Designing a minibinder against a Thermoprotei PadR domain protein

The surface covered by this binder was mostly helical, with a few loops and strands. It included a patch of small and aromatic nonpolar side chains, a stretch rich in proline and glycine, and a group of lysines and arginines. It belonged to a transcription regulator PadR N-terminal domain-containing protein from Thermoprotei.

Target sequence: MDIAKREKLFSAERKAIAKRAFRLMVLKVLENEKMNGYEVIRTMESLFGGNYTPSPGLVYPTLRVLEKEGLVSSEKIGGSRYYWLTDAGKKLLADRKEEIEGLLERMKELKCGKHSELKKTIERLLRTIYVYLPEMGEAKEAQVVEILEGVRNKIISIMEGEK

The 78-residue starting binder: MKLTKKEIKEVAKIFYKNRPDEAGFGDYDNFTEEEKEDAREILEDFIDDLGIESLEELLKYVSKDPKLSFYFFLLFII

Co-folded model of the target and the binder:
Amino acid sequence: MDIAKREKLFSAERKAIAKRAFRLMVLKVLENEKMNGYEVIRTMESLFGGNYTPSPGLVYPTLRVLEKEGLVSSEKIGGSRYYWLTDAGKKLLADRKEEIEGLLERMKELKCGKHSELKKTIERLLRTIYVYLPEMGEAKEAQVVEILEGVRNKIISIMEGEK
Amino acid sequence: MKLTKKEIKEVAKIFYKNRPDEAGFGDYDNFTEEEKEDAREILEDFIDDLGIESLEELLKYVSKDPKLSFYFFLLFII
């Protein structure tokens, strides 16, 4: 399987896993108490040891989708909308208990796990790009794109050039 | 809240532009009227939860791209 096909299959499969995982983590956060969207964000950040803070633009739409699917309910309380699990949401968590525990274990391993330095380096790179993105004009964007394509090509060459 | 209805609408367009598949939303410009209203309610809930009082403050959160947030999550769980 060539590199292009491997990248496409990997990306699609990993995106599907991540979509399910993110939804399960949001449901897990709501397991024991009602929360508004901001409290969900803060709780997820804590569960990931401060290594990941999901954006509001990801969390809040996810909560709404889960509500439309009948997995959570909500009520406006004191100016904020609070969410909690329905019986269906609780059942889904119970049915997926082992998957959720595996996800939590992966996040606990980030600090001491295999490839942690590689993952940290990738995170630092993405964060640097994110910080400068609002100030990045067309010419600077083109330079960054060229650098990143060069990195990608060199990684592929390393992985395939030992033959 | 100190933001106008027009300002909320314009930020909703930015906030929901090119939403990831996980959220179930497409481009805000292609939303049905029900989906647009839903998106605005979600933004208002976010504003209320954080106590955001100005357009400048709200726009700082648009820099937290939901696609980037999703790809960070994917990176950390695999």
């Amino acid at each position: 399987m060539d590199i292009a096909k491997r990248e496409k299959l990997f990306s699609a499969e990993r995106k599907a896993i991540a979509k399910r995982a993110f939804r399960l983590m949001v449901l897990k956060v709501l397991e024991n108490e009602k929360m508004n969207g901001y409290e969900v964000i803060r709780t997820m950040e804590s569960l990931f040891g401060g290594n990941y803070t999901p954006s509001p633009g990801l969390v809040y739409p996810t909560l709404r989708v889960l509500e439309k699917e009948g997995l959570v309910s909500s009520e406006k309380i004191g100016g904020s909308r609070y969410y909690w699990l329905t019986d269906a949401g609780k059942k889904l968590l119970a049915d997926r208990k082992e998957e959720i525990e595996g996800l939590l274990e992966r996040m606990k391993e980030l600090k001491c796990g295999k490839h942690s330095e590689l993952k940290k380096t990738i995170e630092r790179l993405l964060r640097t790009i994110y910080v400068y993105l609002p100030e990045m004009g067309e010419a600077k964007e083109a330079q960054v794109v060229e650098i990143l394509e060069g990195v990608r090509n060199k990684i592929i060459s390393i992985m395939e050039g030992e033959k | 809240m100190k933001l106008t209805k027009k300002e909320i609408k314009e930020v909703a367009k930015i906030f929901y532009k090119n939403r990831p598949d996980e959220a179930g939303f497409g481009d805000y410009d292609n939303f049905t009227e029900e989906e647009k209203e839903d998106a605005r309610e979600i933004l208002e809930d976010f504003i209320d939860d954080l106590g955001i009082e100005s357009l400048e403050e709200l726009l700082k959160y648009v820099s937290k791209d939901p696609k980037l947030s999703f790809y960070f999550f994917l990176l950390f769980i695999i």

All structures and binding effects described here came from calculation, not from experiment. Each variant was made from the parent sequence, meaning the best design up to that point, and substitutions always refer to the binder.

1. E41V+K64E+F70R was predicted to bind about as well as the starting design. In helix 4, binder Phe70 had rested against target Lys15, Ala18, Lys19 and Leu58, whereas arginine only grazed Leu58. Binder Val41 gave up a salt bridge to target Arg64, and Glu64 kept the backbone hydrogen bond to target Tyr130. The contacts did not explain why the losses cost so little, and the parent sequence stayed.

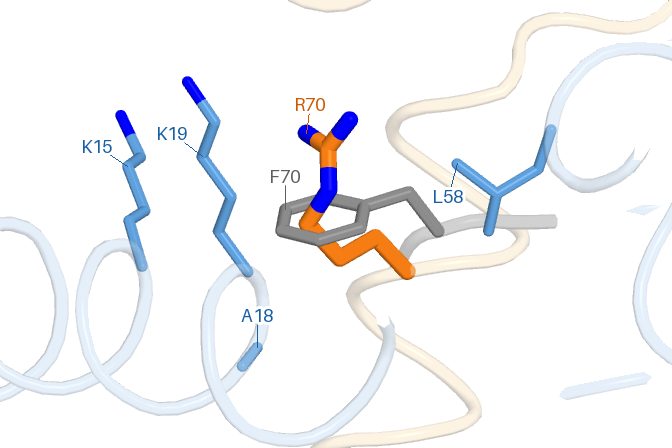
F70R beside target Lys15, Ala18, Lys19 and Leu58, with the old side chain gray, the new one orange and target residues blue. In every panel, a dashed line is a polar contact in that particular model; the text follows the consensus of the predictions, so the two can differ.

2. D49N+F73L was predicted to bind far worse and could not be placed reliably on the target. In helix 2, binder Asp49 had hydrogen-bonded to target Tyr60, Ser80 and the Gly37 backbone. In helix 4, Phe73 had nestled among target Ala18, Ala21, Phe22, Phe48 and Tyr52. Losing the charged hydrogen-bond acceptor, the aromatic ring or both could have been responsible.

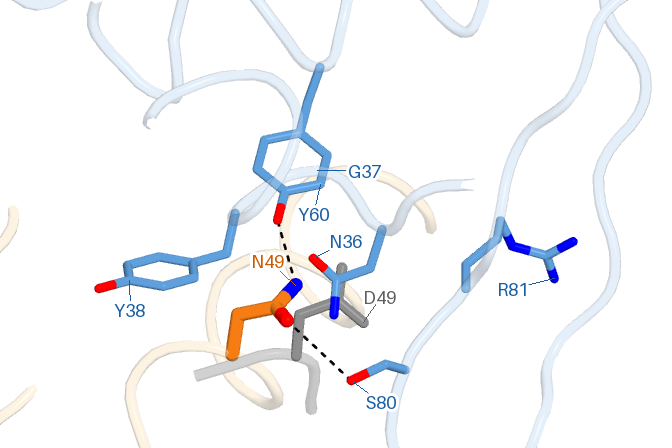
D49N among target Asn36, Gly37, Tyr60 and Ser80.

3. A23L+I42L was predicted to improve binding and became the parent sequence. Binder Ala23, in a loop, had touched target Pro61, while the longer leucine reached Lys19 and Leu58. In helix 2, binder Leu42 kept isoleucine's contacts with target Tyr60 and Arg64 and added Pro61. Broader nonpolar packing was a plausible cause, though neither substitution was tested alone.

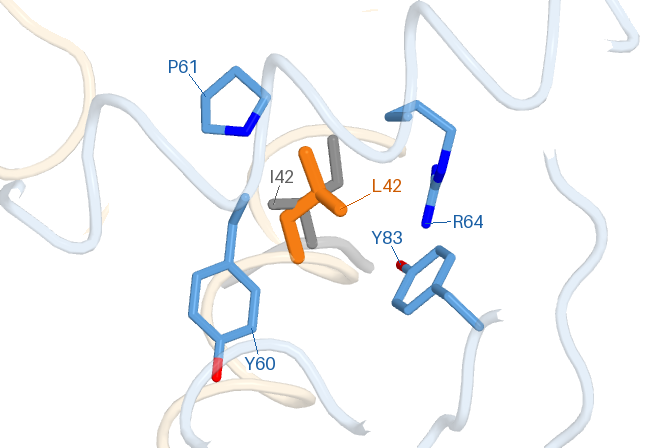
I42L next to target Tyr60, Pro61, Arg64 and Tyr83.

4. P66A+I77L left predicted binding essentially unchanged and was not kept. Early in helix 4, binder Ala66 retained target Gly57 but lost Leu58. At the far end, binder Ile77 had touched target Leu103 and Met107 and made a backbone hydrogen bond to Arg106; leucine lay against target Ile17, Ala18 and Ala21 instead. One nonpolar patch may have compensated for the other.

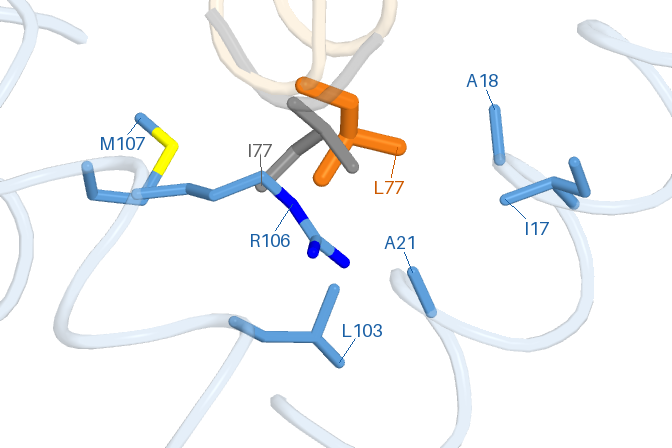
I77L with target Ile17, Ala18, Ala21, Leu103, Arg106 and Met107.

5. D38K+D49M+F73M was predicted to impair binding severely, leaving no trustworthy bound arrangement. Binder Asp38 had formed salt bridges with target Arg64 and Lys68, which would be expected to repel a lysine. Methionine could reproduce neither the hydrogen bonds of binder Asp49 nor the flat ring of Phe73, so any of the three substitutions might have contributed.

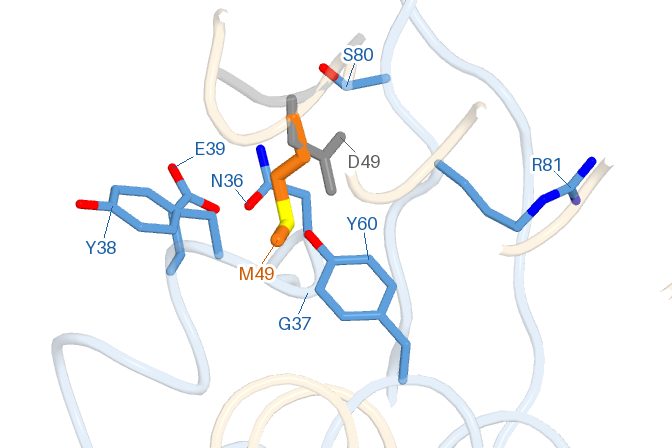
D49M, with the variant laid onto the earlier design's pose, near target Asn36, Gly37, Tyr60 and Ser80.

6. With L50M+I78P, predicted binding was about the same, and the parent sequence was retained. Binder Met50 leaned on target Tyr38 just as leucine had. The binder's terminal Ile78 had only brushed target Arg106, whereas proline packed against Leu103 and Arg106 and made a backbone hydrogen bond to Arg14. Losses elsewhere, including binder Leu42 against target Tyr60, may have offset these gains.

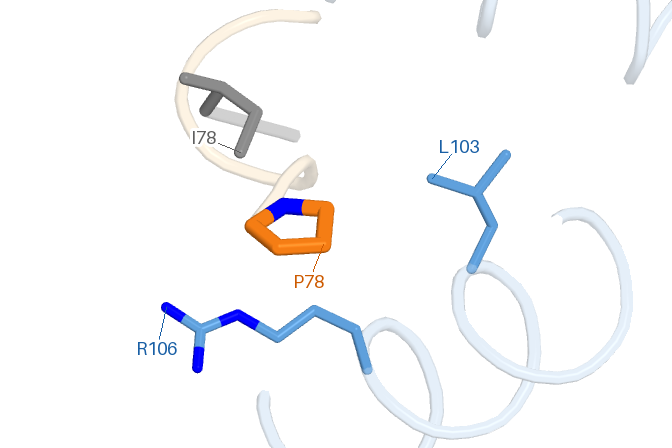
I78P beside target Leu103 and Arg106, with the old binder laid onto the new pose.

7. The E22D+L23M variant was predicted to bind much worse, and its position on the target was uncertain. In the binder loop, Glu22 had lain against target Lys15, and Leu23 against target Lys19 and Leu58. Aspartate shortens the reach of the acid and methionine is more flexible than leucine, but those contacts did not readily explain so large an effect.

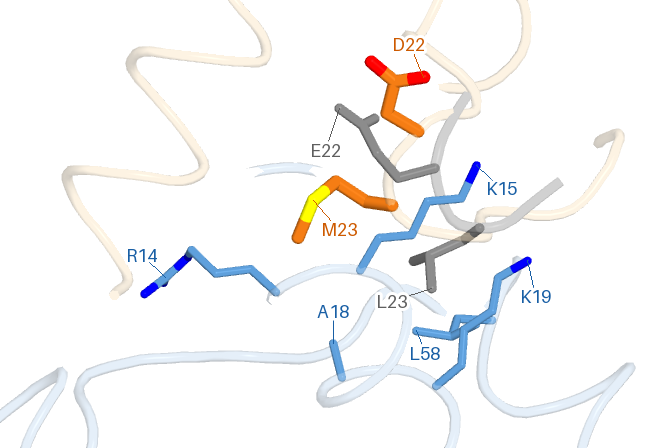
L23M and E22D near target Lys15, Lys19 and Leu58.

8. R19I+F46Q+P66A was predicted to bind better, and all three substitutions were carried forward. Binder Arg19 had merely skimmed target Gly57 and Pro61, while isoleucine settled against Pro61, a reasonable nonpolar match for the proline ring. In helix 2, binder Gln46 kept target Tyr60 but released Pro56, which binder Tyr61 picked up. Binder Ala66 again touched only target Gly57. Since P66A had been part of a neutral pair in variant 4, the other two were likelier sources of the gain.

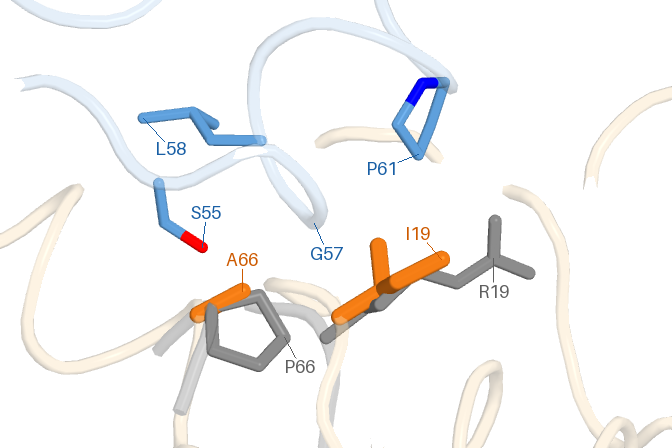
P66A and R19I along target Ser55, Gly57, Leu58 and Pro61.

9. F25V+F73V made no appreciable difference to predicted binding and was set aside. Binder Val25 lost the loop's packing against target Pro61 and Val65. Binder Val73 kept target Ala18 and Tyr52 but no longer reached Ala21, Phe22, Met25 or Phe48. The contacts did not account for this tolerance, which cautioned against blaming variants 2 and 5 simply on the missing ring.

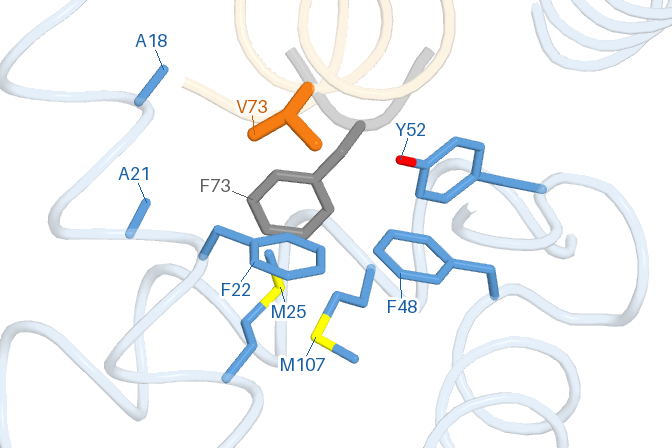
F73V among target Ala18, Ala21, Phe22, Met25, Phe48 and Tyr52.

10. Q46F+L75F was predicted to impair binding. Restoring binder Phe46 recovered the contact with target Pro56 alongside Tyr60. In helix 4, binder Leu75 had touched target Ile122, and phenylalanine extended this to Leu110, Lys119 and Glu123, while binder Leu42 moved off target Pro61. The added packing gave no clear explanation for the decline, a reminder that touching more residues need not mean a better fit.

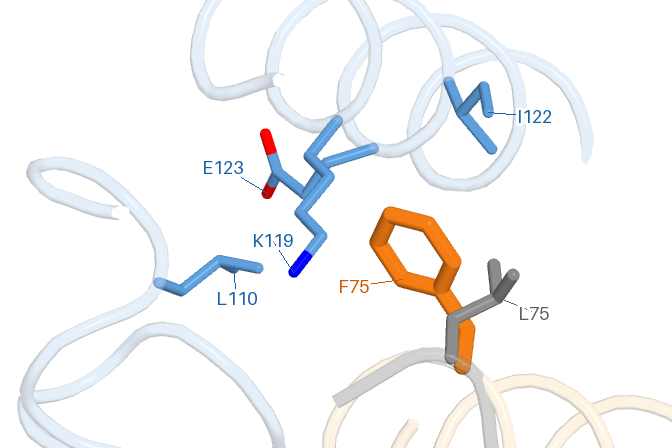
L75F beside target Leu110, Lys119, Ile122 and Glu123.

11. F25E+Q46F was predicted to bind worse than the parent sequence. Binder Phe46 again reached target Pro56, but Glu25 made no lasting contact where phenylalanine had covered target Pro61 and Val65. Binder Phe15 and Ile19 also came away from target Pro61. Uncovering that proline may have hurt, although valine had also lost the position 25 contacts in variant 9 without an overall penalty.

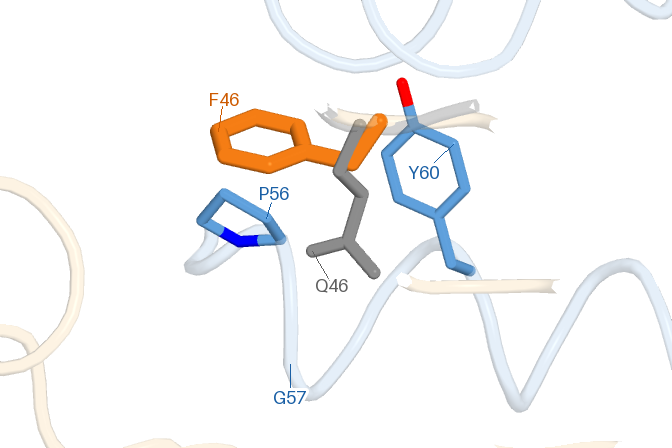
Q46F next to target Pro56, Gly57 and Tyr60.

12. For Q46F+L75Y, the prediction was weaker binding. Binder Tyr75 left target Ile122 for Phe10 and hydrogen-bonded to Ser11 and, through its backbone, Arg14. Binder Phe76 lost target Tyr52 and Leu110, while Phe46 regained target Pro56. Every variant restoring Phe46 had now fared worse, suggesting that glutamine suited this background better, though the reversal never appeared alone.

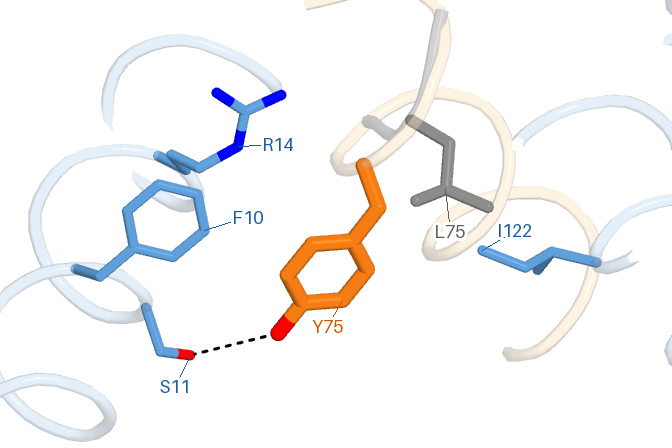
L75Y with target Phe10, Ser11, Arg14 and Ile122.

13. L42Y+F76D was predicted to bind far worse. In helix 4, binder Phe76 had packed against target Asn51, Tyr52, Met107 and Leu110. Aspartate kept only Met107 and sat near the similarly charged target Glu123, so lost packing and repulsion were plausible causes. Binder Tyr42 could also have contributed: it hydrogen-bonded to the target Tyr60 backbone and touched Arg64, but lacked leucine's contact with Pro61.

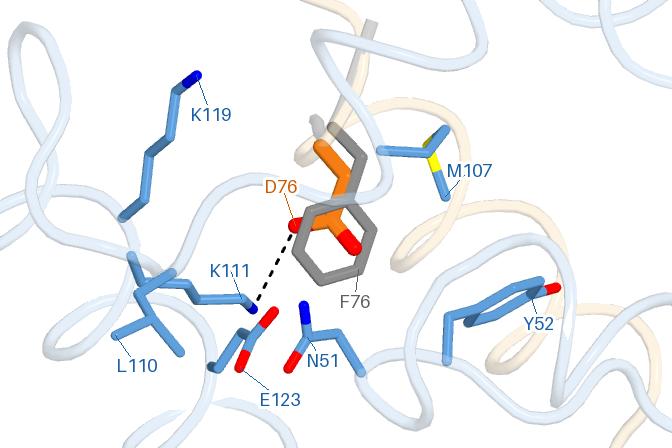
F76D among target Asn51, Tyr52, Met107, Leu110 and Glu123.

14. I19Y+E41Q weakened predicted binding. Binder Tyr19 found no stable partner where isoleucine had rested on target Pro61, and neighboring binder Pro20 lost target Leu58. Binder position 41 stayed at the fringe near target Arg81 with either side chain. The loop substitution therefore seemed the likelier cause, perhaps because the large ring fitted less well than a compact aliphatic group.

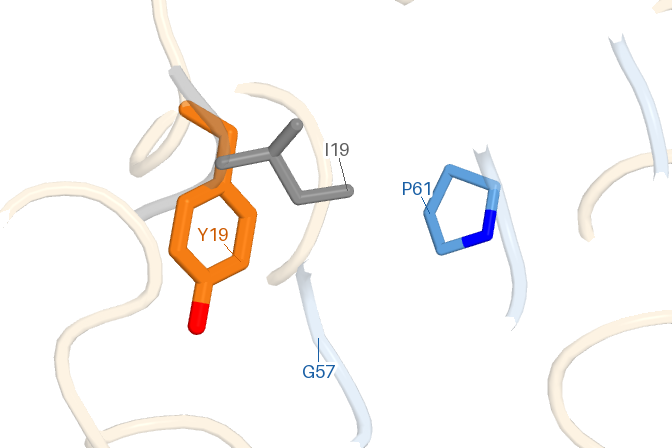
I19Y near target Gly57 and Pro61.

15. D38E+A66Y+L68E was predicted to bind worse. Binder Glu38 kept the salt bridge to target Arg64 and added one to Lys68, while Tyr66 lay on target Ser55 and Pro56 instead of Gly57. Binder Leu68 had packed against target Leu126 and Tyr130; glutamate lost Leu126 and paired with target Arg127, but also approached Glu123. Repulsion, lost nonpolar contact or the bulk at position 66 may have outweighed the new salt bridges.

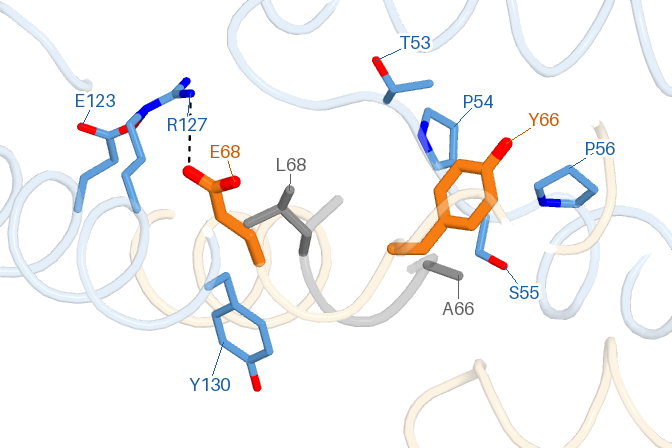
L68E and A66Y near target Ser55, Pro56, Glu123, Arg127 and Tyr130, with the old binder laid onto the new pose.

16. The combination F25V+F72Y+F73Y was predicted to impair binding. Binder Val25 held target Pro61 but not Val65, and binder Tyr72 kept target Tyr52 and Glu123 but not Leu126. Binder Tyr73 stayed with the target's aromatic residues while losing Ala18, Ala21 and Met25. Hydroxyl groups are costly to bury without hydrogen-bond partners, which might have made the tyrosines a poor match here.

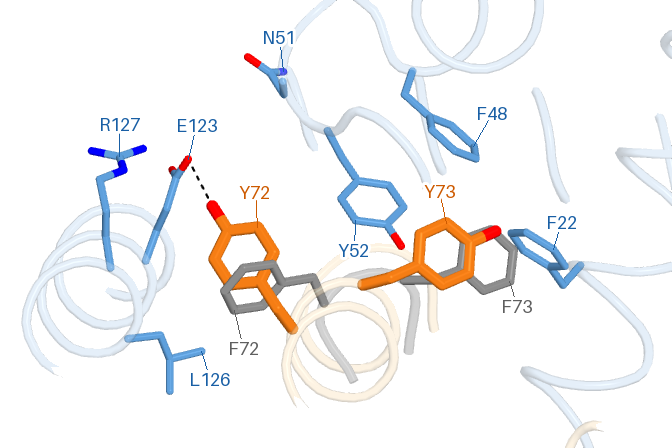
F73Y and F72Y with target Phe22, Phe48, Tyr52, Glu123 and Leu126.

17. P20Y+Y61M+F73I brought a large drop in predicted binding, and no dependable model of the complex emerged. Binder Pro20 had touched target Leu58, Tyr61 in helix 3 had covered target Pro56, and Phe73 had filled the patch around target Phe22 and Tyr52. Given the earlier tolerance of valine at position 73, losing the loop's rigid proline or the Tyr61 ring may also have mattered.

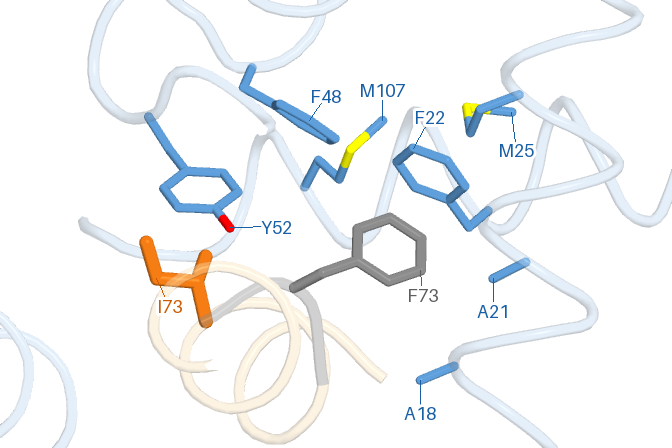
F73I among target Ala18, Ala21, Phe22, Met25, Phe48 and Tyr52.

18. F15Y+F72I was predicted to improve binding, and both substitutions were kept. In helix 1, binder Tyr15 lay against target Gly57 and Pro61 just as phenylalanine had. Binder Ile72 retained target Tyr52 and Glu123 and exchanged Leu126 for Arg127, while neighboring Phe73 gained target Met107 and lost Phe48. The smaller side chain may have let helix 4 settle differently, but the contacts did not single out either substitution.

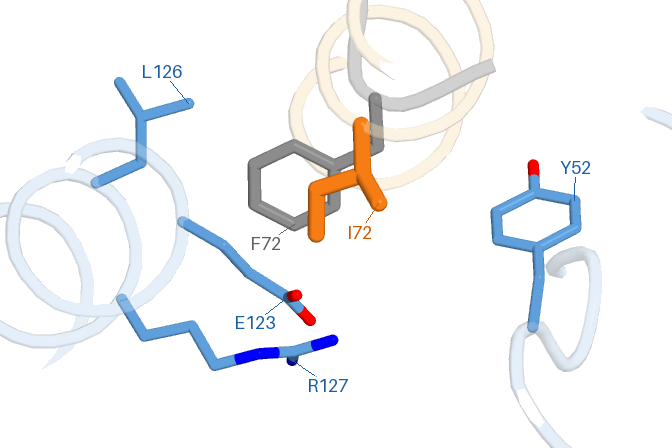
F72I beside target Tyr52, Glu123, Leu126 and Arg127.

Variant 18 was the best design overall. It carried F15Y+R19I+A23L+I42L+F46Q+P66A+F72I and was predicted to bind far better than the starting binder.

Final sequence: MKLTKKEIKEVAKIYYKNIPDELGFGDYDNFTEEEKEDARELLEDQIDDLGIESLEELLKYVSKDAKLSFYIFLLFII

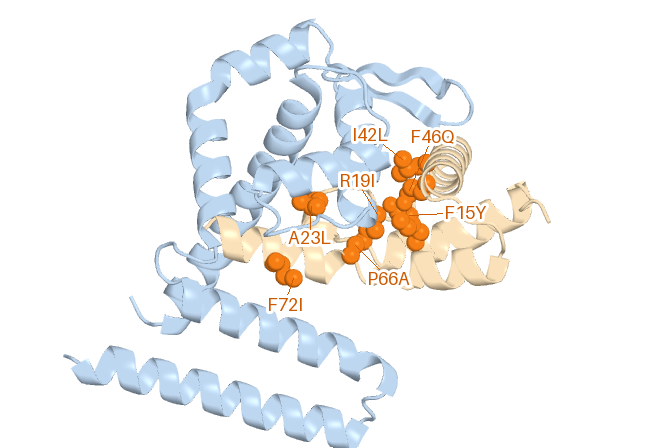
The whole final complex, with the target pale blue, the binder pale orange and side chains that differ from the start as orange spheres.

Taken together, the predictions favored a largely nonpolar face on binder helix 4. Leu68, Ile72 and Leu75 lay along the target helix containing Ile122 and Tyr130, while binder Phe73, Phe76 and Ile77 covered the region around target Ala18, Tyr52 and Met107. The binder's small, polar Ser69 supplied hydrogen bonds to target Tyr52 and Ser55. Around target Gly57, Leu58 and Pro61, the favored binder had rings at positions 15 and 25, aliphatic side chains at 19 and 42, proline at 20 and a small residue at 66.

On helix 2, the predictions favored keeping binder Asp38, Asp45 and Asp48 opposite target Arg64, Lys76 and Arg81, with glutamine at 46 and Asp49 hydrogen-bonding to target Tyr60 and Ser80. They argued against replacing binder Asp49, putting lysine at 38, placing acids at 68 or 76 near target Glu123, or introducing aromatics at 19, 46 or 75. Phenylalanine remained the safest choice at 73, although valine was tolerated once. Because every variant combined substitutions, these preferences were inferences from groups of changes.